# Nanobody swaps against a bacterial plasmid stabilization system protein

The target is a bacterial plasmid stabilization system protein.

Target sequence: MNATLVLLPEAKKDVEHAYRWYEEQSLGLGMEFLRCLEVILTSIQHTPTIYPTVQGTCRRAILRRFPYAVFFEIEQERNSCTVYSVFHCAQDPDKWQERLT

Starting nanobody, numbered sequentially rather than by an antibody scheme: DVQLVESGGGLVQPGGSLRLSCAASGFTNNTRSIGWFRQAPGKEREFIGAISLLVDLTYYEVSEKGRFTISRDNSKNTLYLQMNSLRPEDTAVYYCAAIDVSVGGSYTYYWGQGTLVTVSS

Structure prediction before any mutation:
């Protein structure tokens, strides 16, 4: 599948907050986070079904080198994947679940 | 093929402003960011900021103090760097770059030829 990737505004904010936090911890670390995220987003575009569903039709892809997960849904009829959130793995599941409506 | 052509460099007085342009074309399916770097004489090339194409987010080096603004005209495939309150230490060759990211996590940089900015009295 070569899907159109759609990030909700809240998901874009999630990425910006994570990027800034990592850069404040160590110069260059935010860049590494963003590149790792882009690897996972690229994989979601091409083979979204390799990632397991975690609630209903919502799927979760975990980054390799950072404790973050991408929560997304496949919209087959539109050939698209919608990203609802990019959350630290220790965050409250209720926060990403609230974005599913 | 990826092609990046910078323009707008030149001589400018301290405190002045300058806008650089980058005409960009030929992005690959793996192109993820387009941005600006600079290299002062005798120094390593340093990151200024970029726009993430998948995330649609403009981001800057953490030490950036808001003097530089990156924007893009999607209809013209042009990236801009607006530089305000220029200082002599901003003297450098400014490069536009496209950054490709593979599924395997490797980065490929495509560079323009650079445009020289000189800040001097």

All structures and outcomes here are computational predictions about the interface, not measurements.

## V103I

Q: What happens when the binder's CDR3 valine grows into isoleucine?

A: The swap is predicted to be tolerated. V103 only grazes target V39 and T42, whereas I103 rests against target H46. Elsewhere, binder D56 loses its salt bridge to target K12. The starting design remains the reference, the best so far.

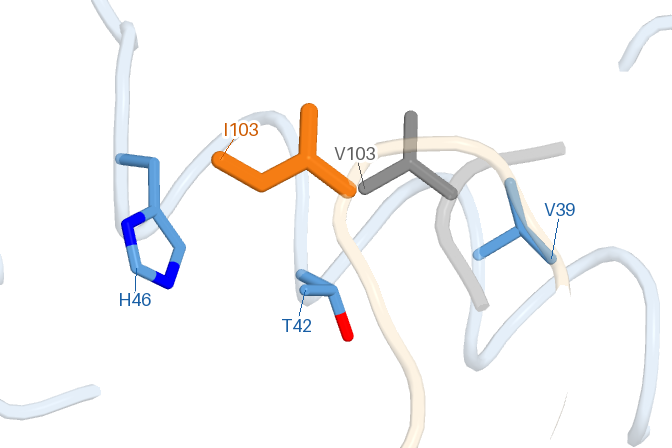
V103I with target V39, T42 and H46, showing the old side chain in gray, the new in orange and target residues in blue. Only one of the repeated predictions is pictured each time, with dashes for its possible hydrogen bonds; the text counts only contacts that most of the models share.

## R32I

Q: How does isoleucine compare with arginine in CDR1?

A: It underperforms in silico and is dropped. R32 lies against target E38 and T42 and hydrogen-bonds to T42, while I32 keeps only the E38 contact. Its inability to make side-chain hydrogen bonds may be the cause, although contacts also shift elsewhere.

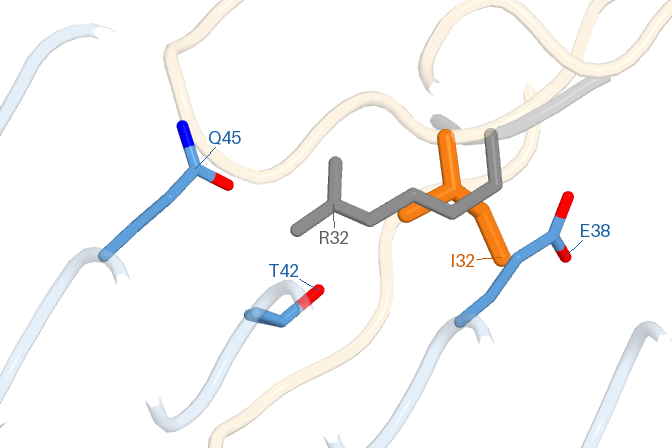
R32I with target E38, T42 and Q45.

## S52N

Q: What does asparagine do in place of this CDR2 serine?

A: The design is expected to be a stronger binder and becomes the reference. Both residues hydrogen-bond to target E38, so that contact alone does not explain it. Shifts elsewhere may contribute: binder Y107 gains a hydrogen bond to E38, and the binder's N29 backbone gains one to target Q45, though other contacts are lost.

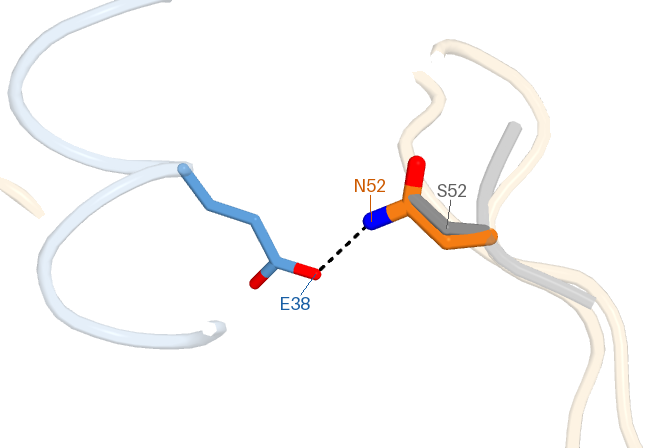
S52N beside target E38.

## S33T

Q: What follows from adding a methyl group to this CDR1 serine?

A: The swap is predicted to be severely damaging, so S33 stays. Serine scarcely reaches target E38, while threonine hydrogen-bonds to it. The contacts do not explain the result, and a new hydrogen bond is no guarantee of improvement.

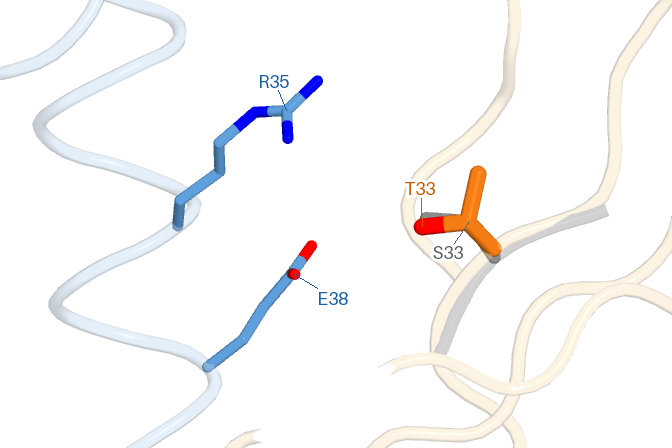
S33T with target R35 and E38.

## L54V

Q: How does a shorter hydrophobic side chain fare in CDR2?

A: It performs about equally in silico, and the reference keeps L54. Leucine brushes target L5, L7, K12 and L41, while valine settles against L7. This mostly hydrophobic patch seems to accept either.

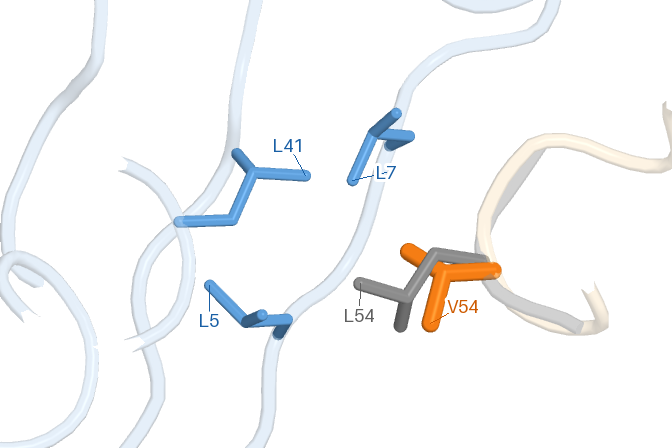
L54V near target L5, L7 and L41.

## Y107R

Q: What if a CDR3 tyrosine becomes arginine?

A: This design outperforms the reference in silico and replaces it. Y107 leans on target R35 and hydrogen-bonds to target E38. R107 makes a salt bridge with E38, which plausibly outweighs bringing a positive charge near R35. Binder N30 also gains a hydrogen bond to target H46.

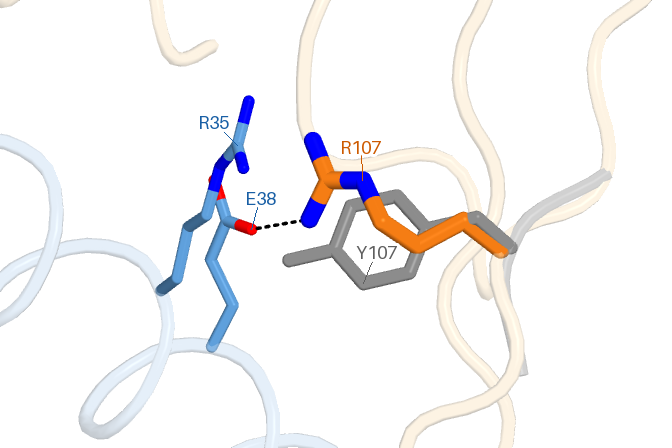
Y107R with target R35 and E38.

## V103P

Q: What is the effect of proline at this CDR3 position?

A: By the model, the design is about as likely to bind, so V103 stays. Valine now contacts target H46, and proline touches both H46 and T42. With isoleucine also tolerated, the position appears permissive toward modest nonpolar residues.

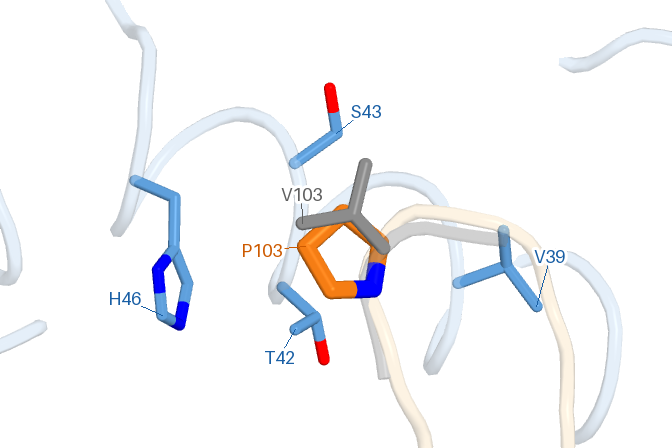
V103P with target V39, T42, S43 and H46.

## N29S/R32Q

Q: How do these polar CDR1 swaps fare together?

A: The pair is predicted to be advantageous and joins the reference. N29 touches target N2 and hydrogen-bonds to its backbone. S29 hydrogen-bonds to N2 and retains the bond from its own backbone to target Q45.

Q32 gives up arginine's hydrogen bond to Q45, keeps the one to target T42 and adds one to the backbone of target E38. The shorter amide may suit this helix, but neither swap can be credited alone.

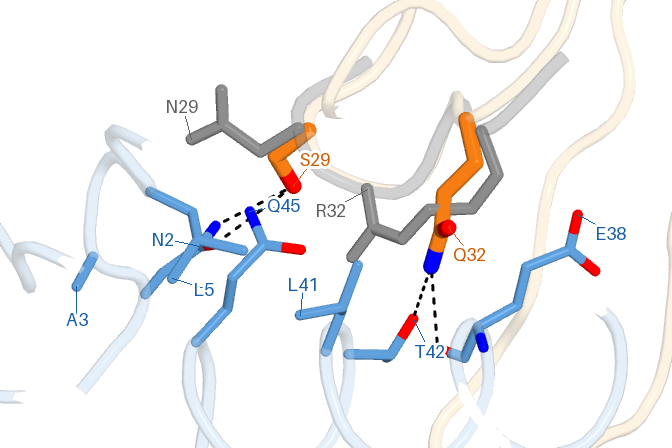
N29S/R32Q with target N2, A3, L5, E38, L41, T42 and Q45.

## L57K/R107K

Q: What happens with lysine in both CDR2 and CDR3?

A: The design is far less likely to bind, by the model, and is discarded. In the reference, binder L57 sits against target E16, Y19 and L34, and binder R107 pairs with target E38. The variant cannot be placed reliably, so its contacts are unknown. Burying a charge at 57 could be costly, as could losing arginine's geometry at 107, but the effects cannot be separated.

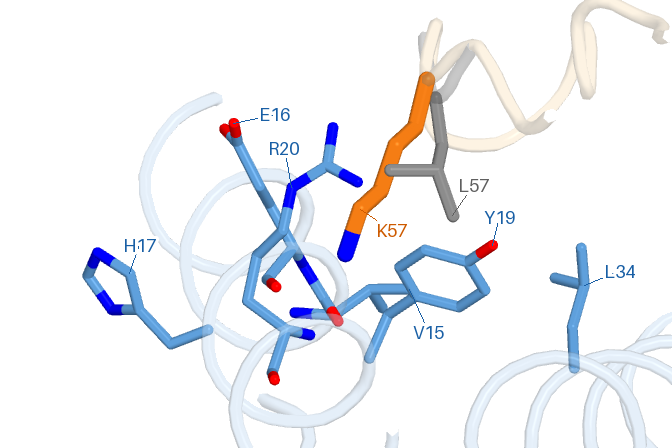
L57K, laid onto the earlier design's pose, with target V15, E16, H17, Y19, R20 and L34.

## T58P

Q: How does CDR2 respond to proline in place of threonine?

A: A weaker binder is expected, and T58 stays. Threonine only skims target R20, and proline has no lasting target contact. Among shifts elsewhere, hydrogen bonds from binder S29 to target Q45 and binder Q32 to target E38 disappear. Proline may act indirectly by constraining the backbone.

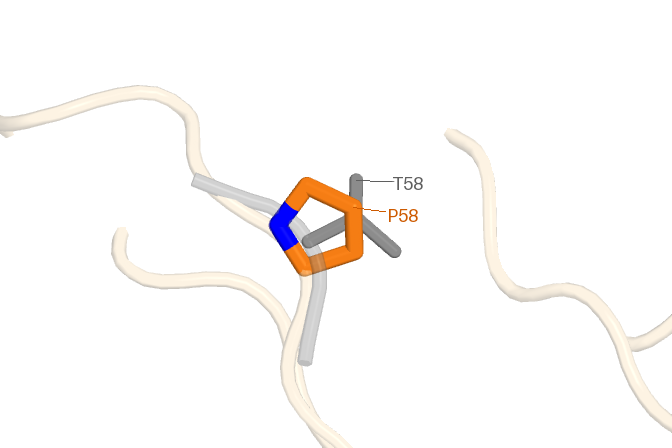
T58P, with no target residue close enough to draw.

## Y59L

Q: What if this CDR2 aromatic ring gives way to leucine?

A: The design underperforms in silico, so Y59 is retained. Both residues contact target Y19, M31 and L34, leaving the difference unexplained. Tyrosine's broad ring may simply cover this hydrophobic surface better.

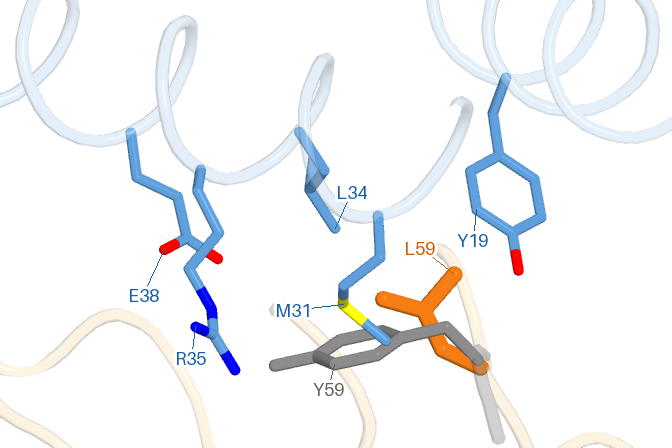
Y59L with target Y19, M31, L34, R35 and E38.

## D56E

Q: What does lengthening this CDR2 acid do?

A: It is predicted to be tolerated, leaving the reference unchanged. D56 rests against target K12, and E56 adds a salt bridge to that contact. Meanwhile binder F47 gains contact with target M31, and binder V55 loses target L7, so the changes may cancel.

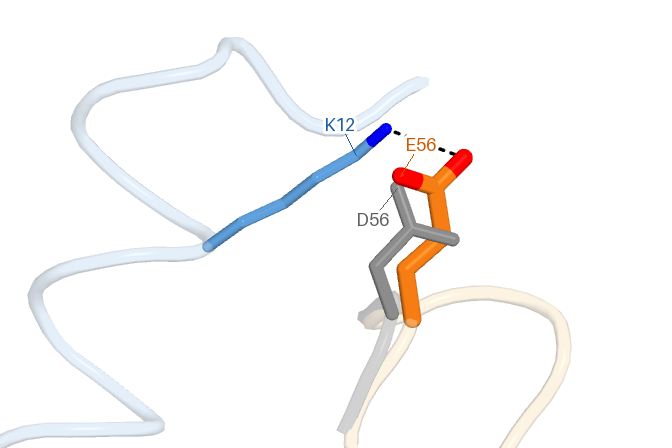
D56E beside target K12.

## Q32R/T58P

Q: How does restoring the CDR1 arginine combine with the CDR2 proline?

A: The combination is predicted to be damaging and is not kept. R32 hydrogen-bonds to target T42 and Q45 but lacks glutamine's bond to the target E38 backbone. P58 again makes no stable target contact. Since T58P underperforms alone, the loss cannot be assigned to arginine.

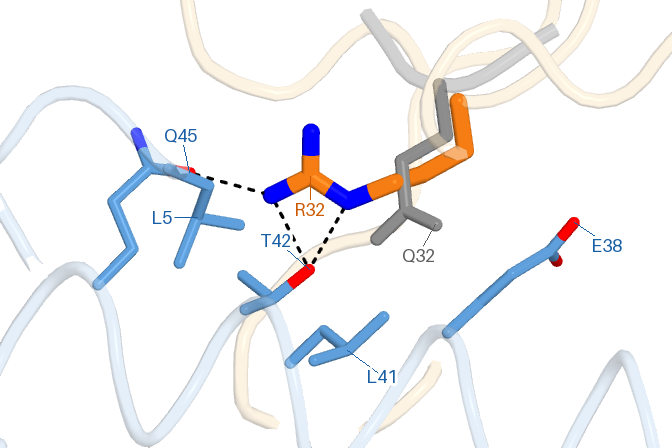
Q32R with target L5, E38, L41, T42 and Q45.

## T58F

Q: What about phenylalanine at the same CDR2 threonine?

A: The design roughly matches the reference in silico, and T58 remains. F58 loses the faint touch on target R20 and finds no steady partner. Tolerance of this bulky ring supports the inference that proline's cost comes from the backbone.

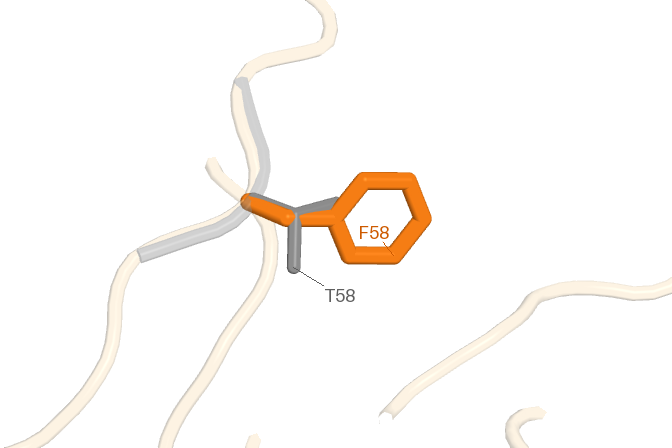
T58F, with no target residue near enough to show.

## R107F

Q: How does phenylalanine compare with the CDR3 arginine?

A: The design is expected to be a weaker binder, so R107 stays. F107 lies against target R35 and V39, removing the like-charge pairing with R35 but also the salt bridge to target E38. A polar link to E38 appears more valuable than this nonpolar contact, even with binder Y59 gaining a hydrogen bond to R35.

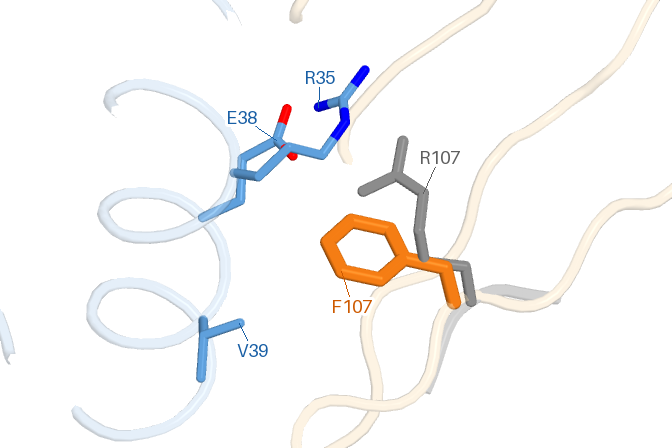
R107F with target R35, E38 and V39.

## Q32A/D56E

Q: What results from pairing alanine in CDR1 with the longer CDR2 acid?

A: The model makes this design less likely to bind, and the reference stands. A32 still touches target E38 but loses the hydrogen bonds to its backbone and to target T42. E56 again forms a salt bridge with target K12. Because D56E alone is tolerated, Q32A is the likelier cause.

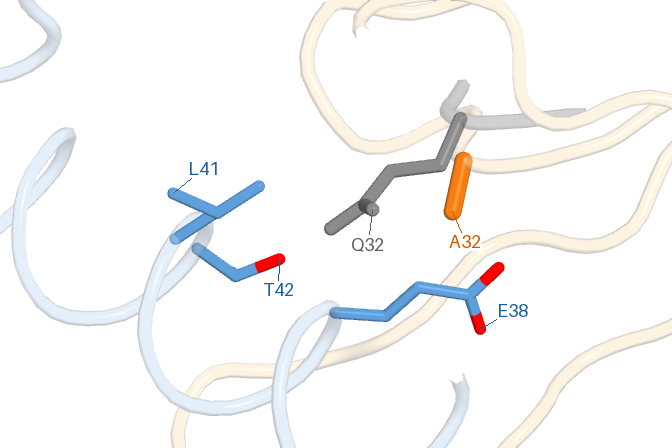
Q32A with target E38, L41 and T42.

## The final design: N29S/R32Q/S52N/Y107R

The best design overall far outperforms the start in silico, and its interface is predicted with confidence.

Final sequence: DVQLVESGGGLVQPGGSLRLSCAASGFTSNTQSIGWFRQAPGKEREFIGAINLLVDLTYYEVSEKGRFTISRDNSKNTLYLQMNSLRPEDTAVYYCAAIDVSVGGSRTYYWGQGTLVTVSS

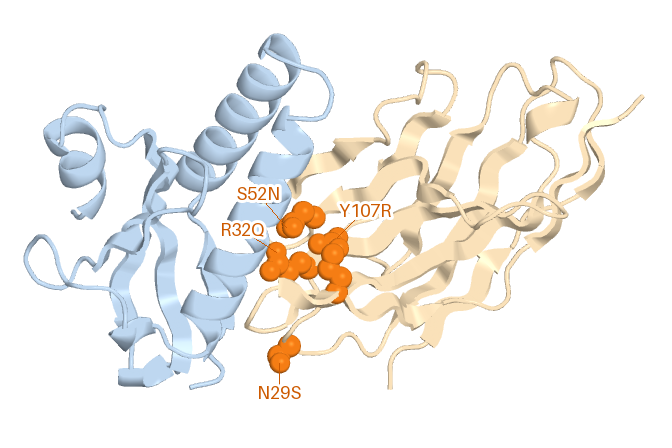
The final complex, with the target pale blue, the binder pale orange and side chains that differ from the start as orange spheres.

## What this target wants from a binder

The predictions favor polar partners around target E38 and T42: asparagine at binder position 52, arginine at 107 for a salt bridge, and a hydrogen-bond donor at 32, best seen as glutamine alongside S29. They also favor keeping CDR2's hydrophobic face, with binder L54 and V55 on target L7, V15 and L41, and binder L57 and aromatic Y59 around target Y19, M31 and L34.

Binder positions 54, 56 and 103 tolerate the swaps tried without clear gain, and 58 accepts phenylalanine. The model disfavors nonpolar replacements at 32 or 107, threonine at 33, proline at 58, leucine at 59, and lysines at 57 and 107 together.